Fitting a nanobody to a DinB-like protein

This site on a DinB-like domain-containing protein from Bacillales poses a problem of mixed chemistry. Methionine, isoleucine and aromatic side chains lie among lysines and glutamates, spread over helices and loops. A nanobody must cover the greasy parts without stranding the charges away from water.

All structures and outcomes here are computed rather than measured, with each change's effect inferred from a model of the interface.

Target: MNRIEELVNEFAACNDWVKELTEVPEEELFQPIRKGKWSIAEIISHMTYCDRYVLEETIPQMKQDANLTTVDFEVINSKASAYAMIGVKAVQLVAEKLQIRNELVTVLREKTEQDFFATFILNGEEKDPYSGYPHTLFNYIAAFAWHDNHHKQQIDRFLLEKSK

Starting nanobody: QVQLQESGGGLVQPGGSLTLSCAASGYTFSDYLMGWFRQAPGKENEGVAAITPVYNAATYADSVKGRFTISRDNAKDTVYLRMNSLKPEDTAIYYCASFNPKERTRSQFAYWGQGTQVTVSS

This is the structural model for those sequences.
Amino acid sequence: MNRIEELVNEFAACNDWVKELTEVPEEELFQPIRKGKWSIAEIISHMTYCDRYVLEETIPQMKQDANLTTVDFEVINSKASAYAMIGVKAVQLVAEKLQIRNELVTVLREKTEQDFFATFILNGEEKDPYSGYPHTLFNYIAAFAWHDNHHKQQIDRFLLEKSK
Amino acid sequence: QVQLQESGGGLVQPGGSLTLSCAASGYTFSDYLMGWFRQAPGKENEGVAAITPVYNAATYADSVKGRFTISRDNAKDTVYLRMNSLKPEDTAIYYCASFNPKERTRSQFAYWGQGTQVTVSS
């Protein structure tokens, strides 16, 4: 299995743990994971809105030597939180998350090695200021998979505390 | 004392339009997430739309997307719901609600209006 296949499979595997969240009582899904932080429902909505933005707005611009810009992610975060807070049912929130990730993975599996490693400028930067790596589709997806795992750890910790 | 008061409800024919208003007082309106909820007879309260204090970004339930528009006027401390292409299924009591995002001690709207009736019938 090559590096691209391994990355895309890891990225797709996010859905394996997210789908289990329909078994959490709705009350717990909508509680902040601690004071001042998002609830699990808001985290699910955040991941959906980010995946949708990447699929619809970011990936289509990724070409060799392109100059990409993105919206301030706080705009996306605020909208995603509002969507969860109007009381969208947990089953619907999870289903939407699973669907958009599946669509994104489908698009990624159609990309060539050249597509994955084309370098571009993102928000005026040639390199990711955190990793120091060039901006490529590969590195962009790797960062999202890492971010998903951080959300998983936060959720798992909250649910473990609630089960005690 | 926080107060929310809805107005603009009424009887309208299928396919018609109506605009609801919600006047707010007793807090700094521009800091609050504002939402519209509805409750039809025999059904649970459901969220319809919300508008953020940051960038006035709007979100909608799937059942109303493309037909309803939420907006806010911070100078008048008022949130609006413009409802177009109304269907009998939109018949409900509509409630305005608010939430301060800086007070994430719970994930629920904290302040609610009294509601205004919307009836879509021929």
């Amino acid at each position: 299995m090559n590096r691209i296949e391994e990355l895309v499979n890891e990225f797709a595997a996010c859905n394996d743990w997210v789908k289990e969240l329909t078994e959490v009582p709705e009350e717990e899904l909508f509680q902040p994971i601690r004071k001042g932080k998002w609830s699990i429902a808001e985290i699910i909505s955040h991941m959906t809105y980010c995946d949708r933005y990447v699929l619809e707005e970011t990936i289509p611009q990724m070409k060799q030597d392109a100059n990409l810009t993105t919206v301030d992610f706080e705009v996306i975060n605020s909208k995603a939180s509002a969507y969860a807070m109007i009381g969208v049912k947990a089953v619907q929130l999870v289903a939407e998350k699973l669907q958009i990730r599946n669509e994104l993975v489908t698009v990624l599996r159609e990309k060539t090695e050249q597509d994955f490693f084309a370098t571009f400028i993102l928000n005026g930067e040639e390199k990711d200021p955190y990793s120091g790596y060039p901006h490529t589709l590969f590195n962009y997806i790797a960062a999202f998979a890492w971010h998903d795992n951080h959300h998983k750890q936060q959720i798992d910790r909250f649910l473990l505390e609630k089960s005690k | 004392q926080v107060q929310l008061q809805e107005s603009g409800g009424g009887l309208v024919q299928p396919g018609g339009s109506l605009t609801l208003s919600c006047a707010a007082s007793g807090y700094t309106f521009s800091d609050y997430l504002m939402g519209w909820f509805r409750q039809a007879p025999g059904k649970e309260n459901e969220g319809v739309a919300a508008i953020t204090p940051v960038y006035n970004a709007a979100t909608y339930a799937d059942s109303v997307k493309g037909r309803f528009t939420i907006s806010r006027d911070n100078a008048k401390d008022t949130v609006y719901l413009r409802m177009n292409s109304l269907k009998p299924e939109d018949t409900a009591i509509y409630y305005c609600a608010s939430f301060n995002p800086k007070e994430r001690t719970r994930s629920q709207f904290a302040y609610w209006g009294q509601g205004t009736q919307v009836t879509v019938s021929s």

Numbering is sequential along each chain rather than by an antibody scheme. Every change is made in the nanobody, on the best design so far, called the template.

1. Better, worse or tie: what is predicted for alanine 50 to threonine plus threonine 105 to valine? Result: Far worse. The model finds no reliable pose. Ala50 in CDR2 grazes target Ala82 and Ile86, so a branched replacement may crowd them, though the loss of CDR3's Thr105 hydroxyl could also matter.

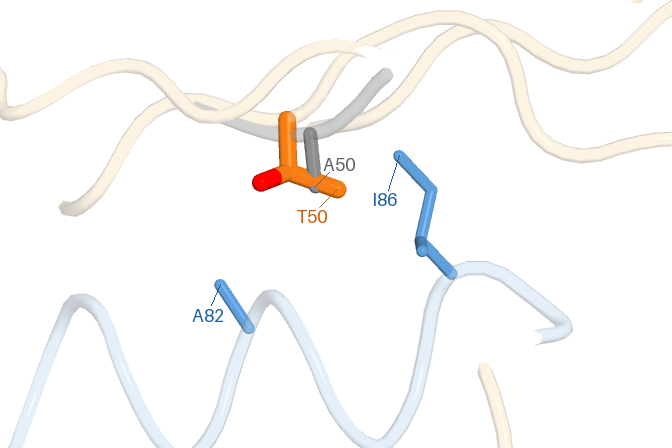
Alanine 50 to threonine near target Ala82 and Ile86, with the old side chain gray, the new one orange and target residues blue. In every panel, a dashed line is a polar contact in that particular model; the discussion ignores those that don't recur across predictions.

2. Is threonine 59 to asparagine with arginine 106 to tyrosine a predicted upgrade? Result: No, a large downgrade, with no dependable pose. In the template, CDR2's Thr59 hydrogen-bonds to target Tyr49 and rests against Ala82 and Tyr83, where a longer amide may fit poorly. Arg106 in CDR3 only brushes target Pro32.

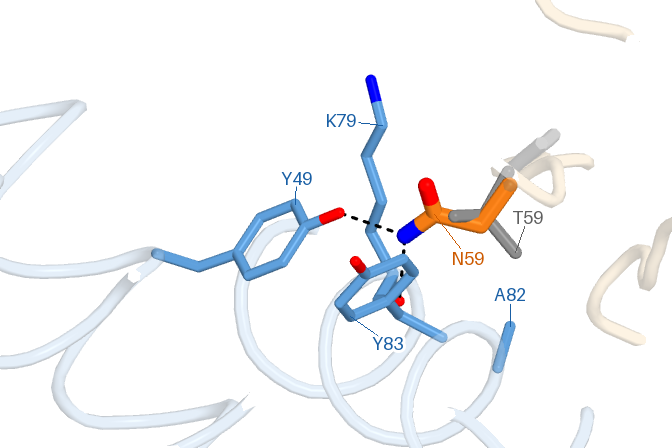
Threonine 59 to asparagine beside target Tyr49, Lys79, Ala82 and Tyr83.

3. Would alanine 50 to tyrosine and serine 107 to phenylalanine make the modelled complex more or less stable? Result: Much less stable, with no settled pose. Both small residues already lie near the target, CDR3's Ser107 against target Pro32, so either ring might lack room.

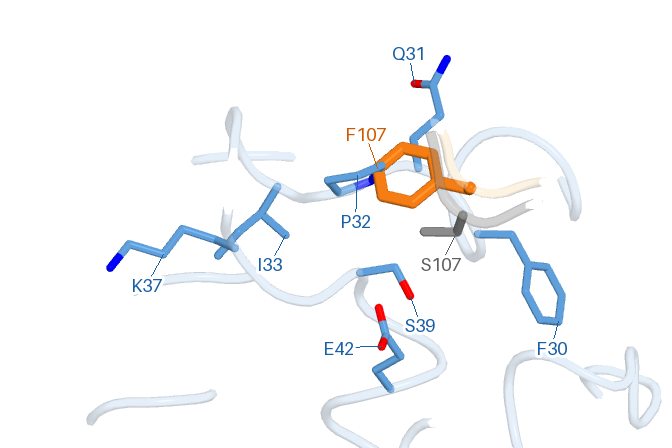
Serine 107 to phenylalanine, overlaid on the template's pose near target Phe30, Gln31 and Pro32.

4. What is the forecast for threonine 59 to leucine, arginine 104 to glutamine, serine 107 to lysine and phenylalanine 109 to tryptophan? Result: Far worse, and the placement is uncertain. CDR3's Arg104 forms a salt bridge with target Glu42 that neutral glutamine cannot reproduce, but any of the four changes could contribute.

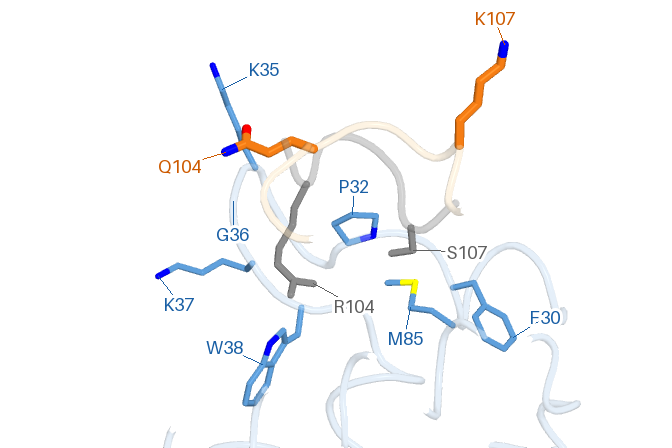
Arginine 104 to glutamine and serine 107 to lysine near target Phe30, Pro32, Gly36 and Lys37.

5. Is alanine 58 to leucine with arginine 106 to leucine an expected upgrade? Result: No, a downgrade. Like their predecessors, the leucines only skim target Lys79 and Pro32, respectively. Elsewhere, CDR1's Leu33 loses its packing with target Met85, and Arg104 loses its backbone hydrogen bond to target Gly36, suggesting an indirect cost.

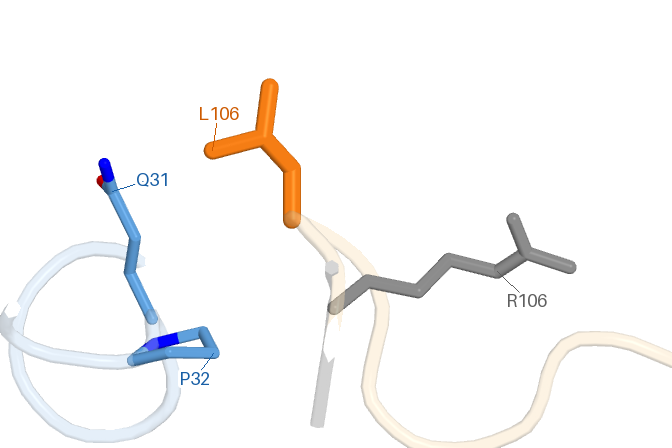
Arginine 106 to leucine beside target Gln31 and Pro32.

6. How would modelled stability respond to leucine 33 to isoleucine, valine 54 to arginine, threonine 59 to phenylalanine and arginine 104 to tyrosine? Result: It falls sharply, leaving no trustworthy pose. Val54 has no steady contact to lose. The rings are likelier suspects, one replacing a compact contact residue and the other removing the charge paired with target Glu42.

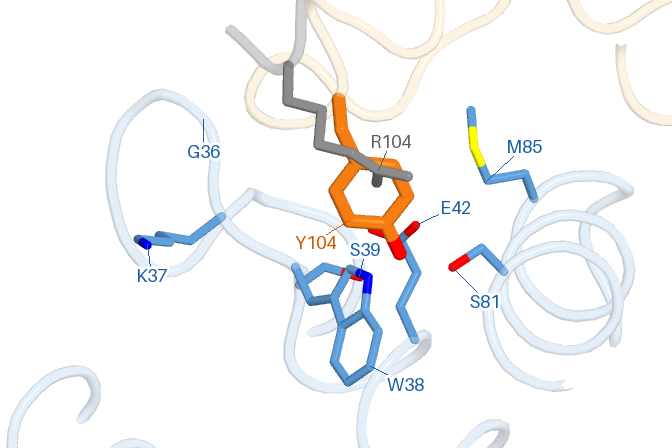
Arginine 104 to tyrosine, overlaid on the template's pose near target Gly36, Lys37, Glu42 and Met85.

7. Where does the prediction put leucine 33 to phenylalanine, alanine 58 to phenylalanine, phenylalanine 99 to methionine and phenylalanine 109 to proline? Result: Worse, without a convincing pose. The template's Leu33, Phe99 and Phe109 all touch target Met85, so reshaping them together may spoil that hydrophobic cluster.

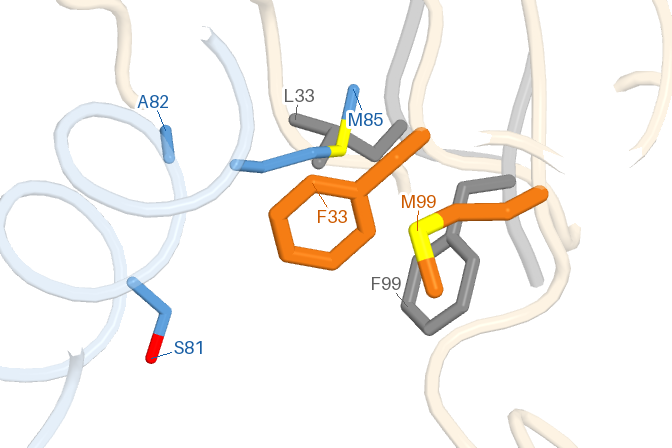
Leucine 33 to phenylalanine and phenylalanine 99 to methionine around target Ser81, Ala82 and Met85.

8. Is threonine 59 to asparagine with phenylalanine 109 to leucine a predicted step up? Result: No, a long step down, with the pose unresolved. Asn59 now appears in two losing mutants, but leucine also offers target Met85 less surface than Phe109 does, so the cause stays ambiguous.

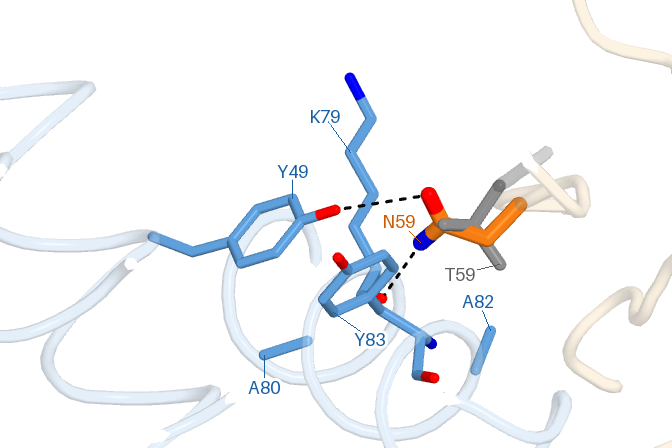
Threonine 59 to asparagine among target Tyr49, Lys79, Ala82 and Tyr83.

9. Would phenylalanine 99 to isoleucine and arginine 106 to lysine raise or lower predicted stability? Result: Raise it, and this mutant becomes the template. Ile99 keeps the contact with target Met85, while Lys106 stays peripheral. Arg104 gives up packing on target Gly36 but reaches Met85 and hydrogen-bonds to Lys37's backbone, and Leu33 leaves target Ala82. The smaller residue at 99 may let CDR3 resettle.

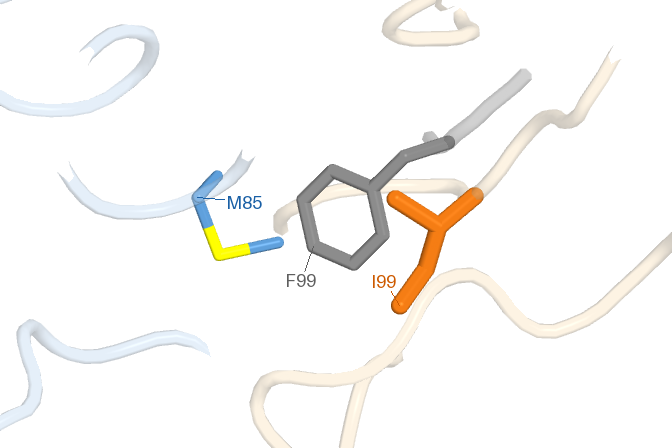
Phenylalanine 99 to isoleucine beside target Met85.

10. Better, worse or tie in the model: leucine 33 to arginine, with threonine 59, arginine 104 and serine 107 each to lysine? Result: Far worse, with no credible pose. Positive charges replace residues touching the target's uncharged Met85, Tyr83 and Phe30, where shedding water is probably costly. Lys104 keeps its charge but lacks arginine's reach.

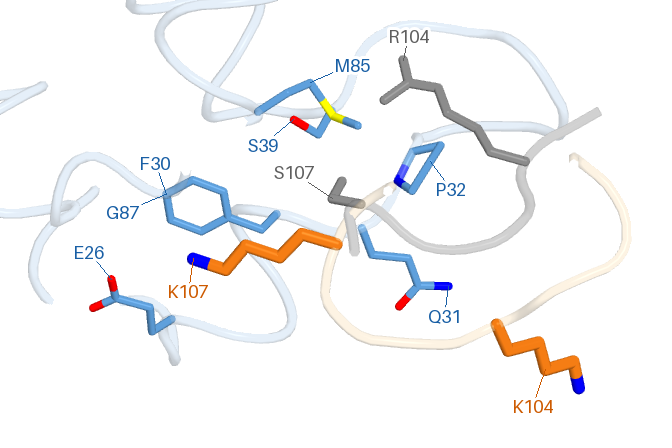
Arginine 104 and serine 107 to lysine, overlaid on the template's pose near target Phe30, Pro32 and Met85.

11. Is arginine 104 to asparagine with lysine 106 to valine a computed upgrade? Result: No, a downgrade. Asn104 merely grazes target Met85, losing the Glu42 salt bridge and the bonds to Gly36 and Lys37. Val106 contacts little. Ser107 shifts from target Phe30 to Pro32 and hydrogen-bonds to Glu42, apparently too little compensation.

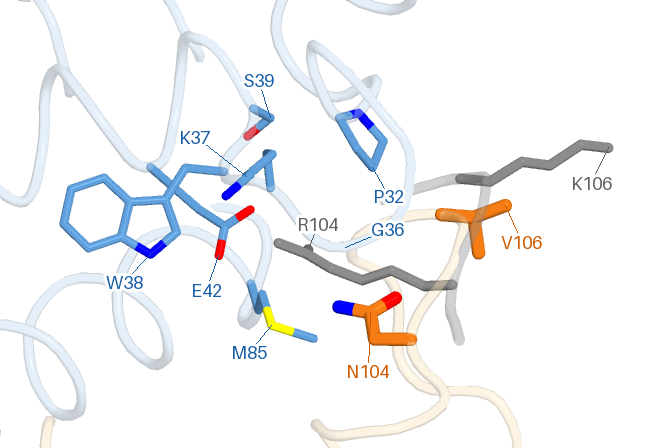
Arginine 104 to asparagine and lysine 106 to valine near target Pro32, Gly36, Lys37, Glu42 and Met85.

12. What happens to predicted stability with tyrosine 55 to phenylalanine, alanine 57 to lysine, threonine 105 to serine and phenylalanine 109 to leucine? Result: It drops steeply, and no firm pose emerges. CDR2's Ala57 lies against target Lys79, so a lysine there risks repulsion. The other changes all trim residues that touch the target.

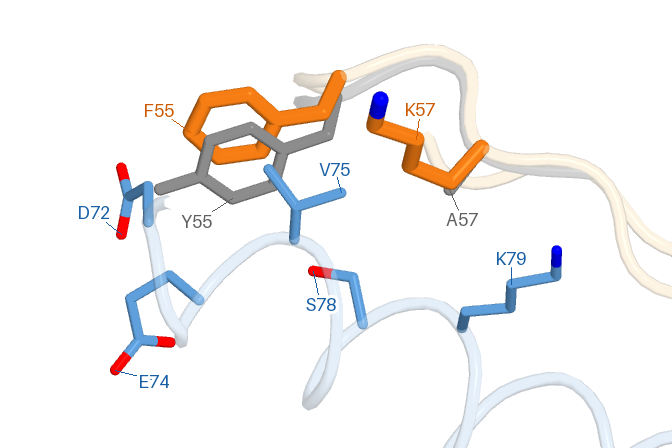
Tyrosine 55 to phenylalanine and alanine 57 to lysine, overlaid on the template's pose near target Glu74, Val75 and Lys79.

13. How does the model rate isoleucine 99 to threonine, lysine 106 to arginine, serine 107 to glutamine and phenylalanine 109 to proline? Result: Far worse, with no clear placement. Two hydrophobic partners of target Met85 shrink, one turning polar, and glutamine may be too long beside target Phe30.

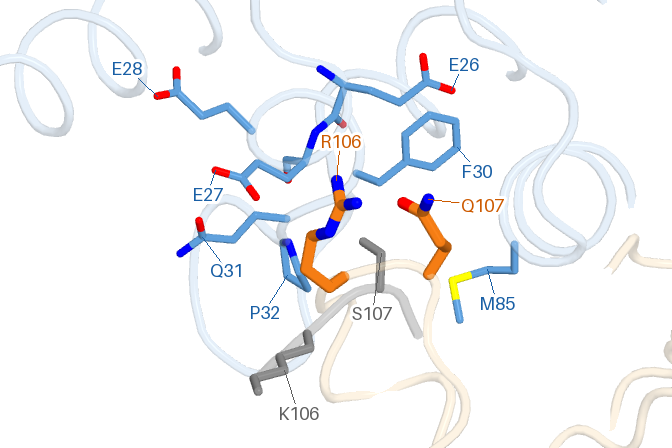
Serine 107 to glutamine and lysine 106 to arginine, overlaid on the template's pose near target Phe30, Gln31 and Pro32.

14. Is threonine 52 to serine with isoleucine 99 to valine a predicted upgrade? Result: No, a sideways move, so the template stays. The shorter side chains loosen their holds on target Ser78 and Met85, respectively. New hydrogen bonds, from Tyr55 to target Asp72 and Ser107 to target Glu42, may offset that.

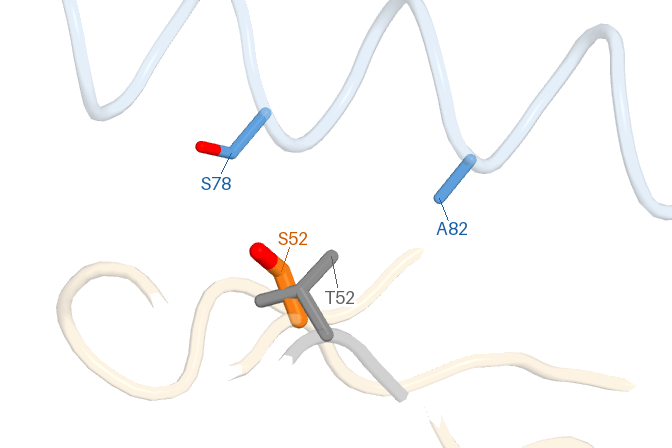
Threonine 52 to serine beside target Ser78 and Ala82.

15. Would tyrosine 55 to aspartate and threonine 59 to serine leave the computed complex more or less stable? Result: Much less stable. Ser59 still meets target Ala82 and Tyr83, but Asp55 loses the ring's packing on target Glu74 and Val75 and brings a like charge toward that glutamate, making it the likelier cause. Framework residues Phe37 and Glu44 also lose target Ile86 and Lys89, respectively.

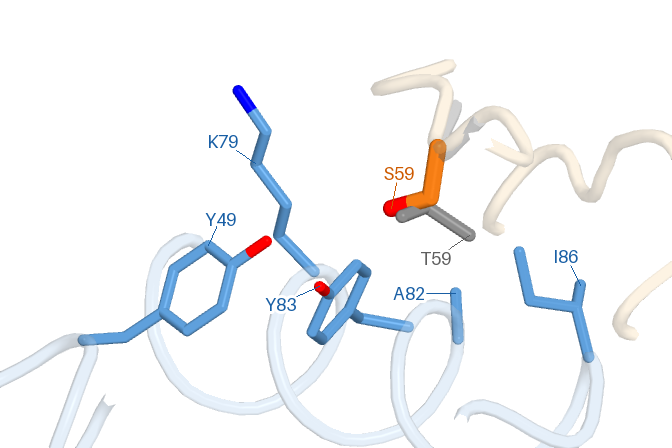
Threonine 59 to serine near target Tyr49, Ala82, Tyr83 and Ile86.

16. What is the predicted verdict on lysine 106 to threonine plus serine 107 to proline? Result: Better, and both enter the template. Pro107 trades serine's hydrogen bond to target Phe30's backbone for packing on both Phe30 and Gln31, while Thr106 barely engages. Thr105 gains a backbone hydrogen bond to target Gln31, though Arg104 loses its bond to target Lys37. Proline may brace the loop in a useful shape.

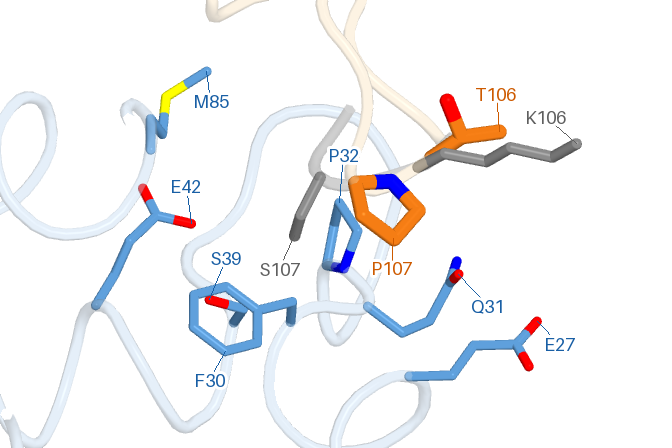
Serine 107 to proline and lysine 106 to threonine near target Glu27, Phe30, Gln31 and Pro32.

17. Is alanine 58 to threonine with alanine 110 to lysine an expected upgrade? Result: Yes, and both are kept. Position 58 still only skims target Lys79, and 110 in CDR3 has no steady contact before or after. Thr59 newly touches target Ile86, but the contacts do little to explain the gain.

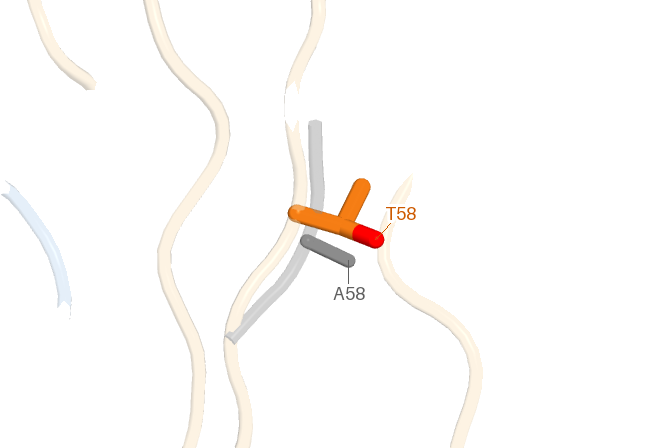
Alanine 58 to threonine, with no target residue near enough to draw.

18. Would threonine 58 to alanine, threonine 59 to serine, isoleucine 99 to valine and glutamine 108 to threonine make the modelled complex more or less stable? Result: More stable, and all four are kept. Ser59 drops target Ile86 but retains Ala82 and Tyr83 and hydrogen-bonds to Lys79's backbone. Ala58 stays marginal, while Val99 and the newly arriving Thr108 brush target Met85. Ala50 gains packing on target Ala82, and Pro107 on target Glu27. No single change can claim the credit.

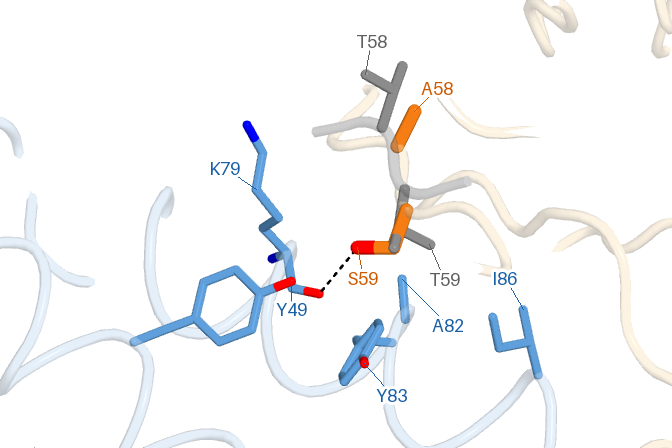
Threonine 59 to serine and threonine 58 to alanine near target Lys79, Ala82, Tyr83 and Ile86.

This last mutant is the best overall, predicted to bind far better than the start and modelled with a confident interface. It differs by Ser59, Val99, Thr106, Pro107, Thr108 and Lys110.

Final nanobody: QVQLQESGGGLVQPGGSLTLSCAASGYTFSDYLMGWFRQAPGKENEGVAAITPVYNAASYADSVKGRFTISRDNAKDTVYLRMNSLKPEDTAIYYCASVNPKERTTPTFKYWGQGTQVTVSS

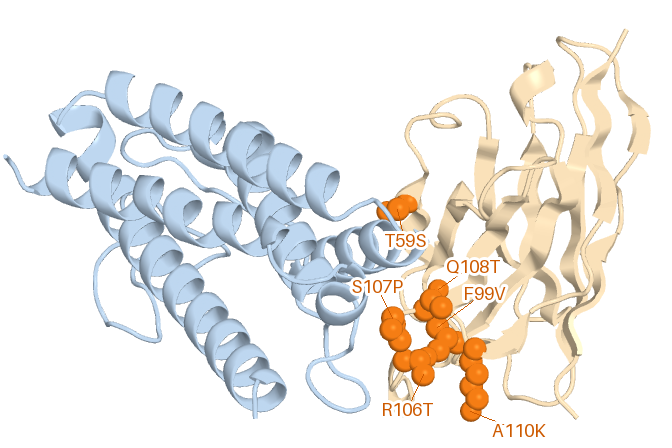
The whole final complex, with the target pale blue, the nanobody pale orange and side chains that differ from the start as orange spheres.

So what does this target want? The predictions favor hydrophobic cover for its Met85 and Ile86, supplied by the nanobody's Leu33, Phe109 and Phe37, with a modest aliphatic residue at 99. Along the same target helix, they favor Tyr55 against Glu74 and Val75, alanines at 50 and 57, and a small hydroxyl side chain at 59. At the target's loop, they favor Arg104, which pairs with Glu42 while bonding to the loop's backbone, and a compact proline at 107 against Phe30.

The predictions disfavor bulk at nanobody positions 50, 59 and 107, acid at 55, lysine facing target Lys79, and replacing Arg104 or Phe109. Because every mutant combines changes, these preferences remain inferences.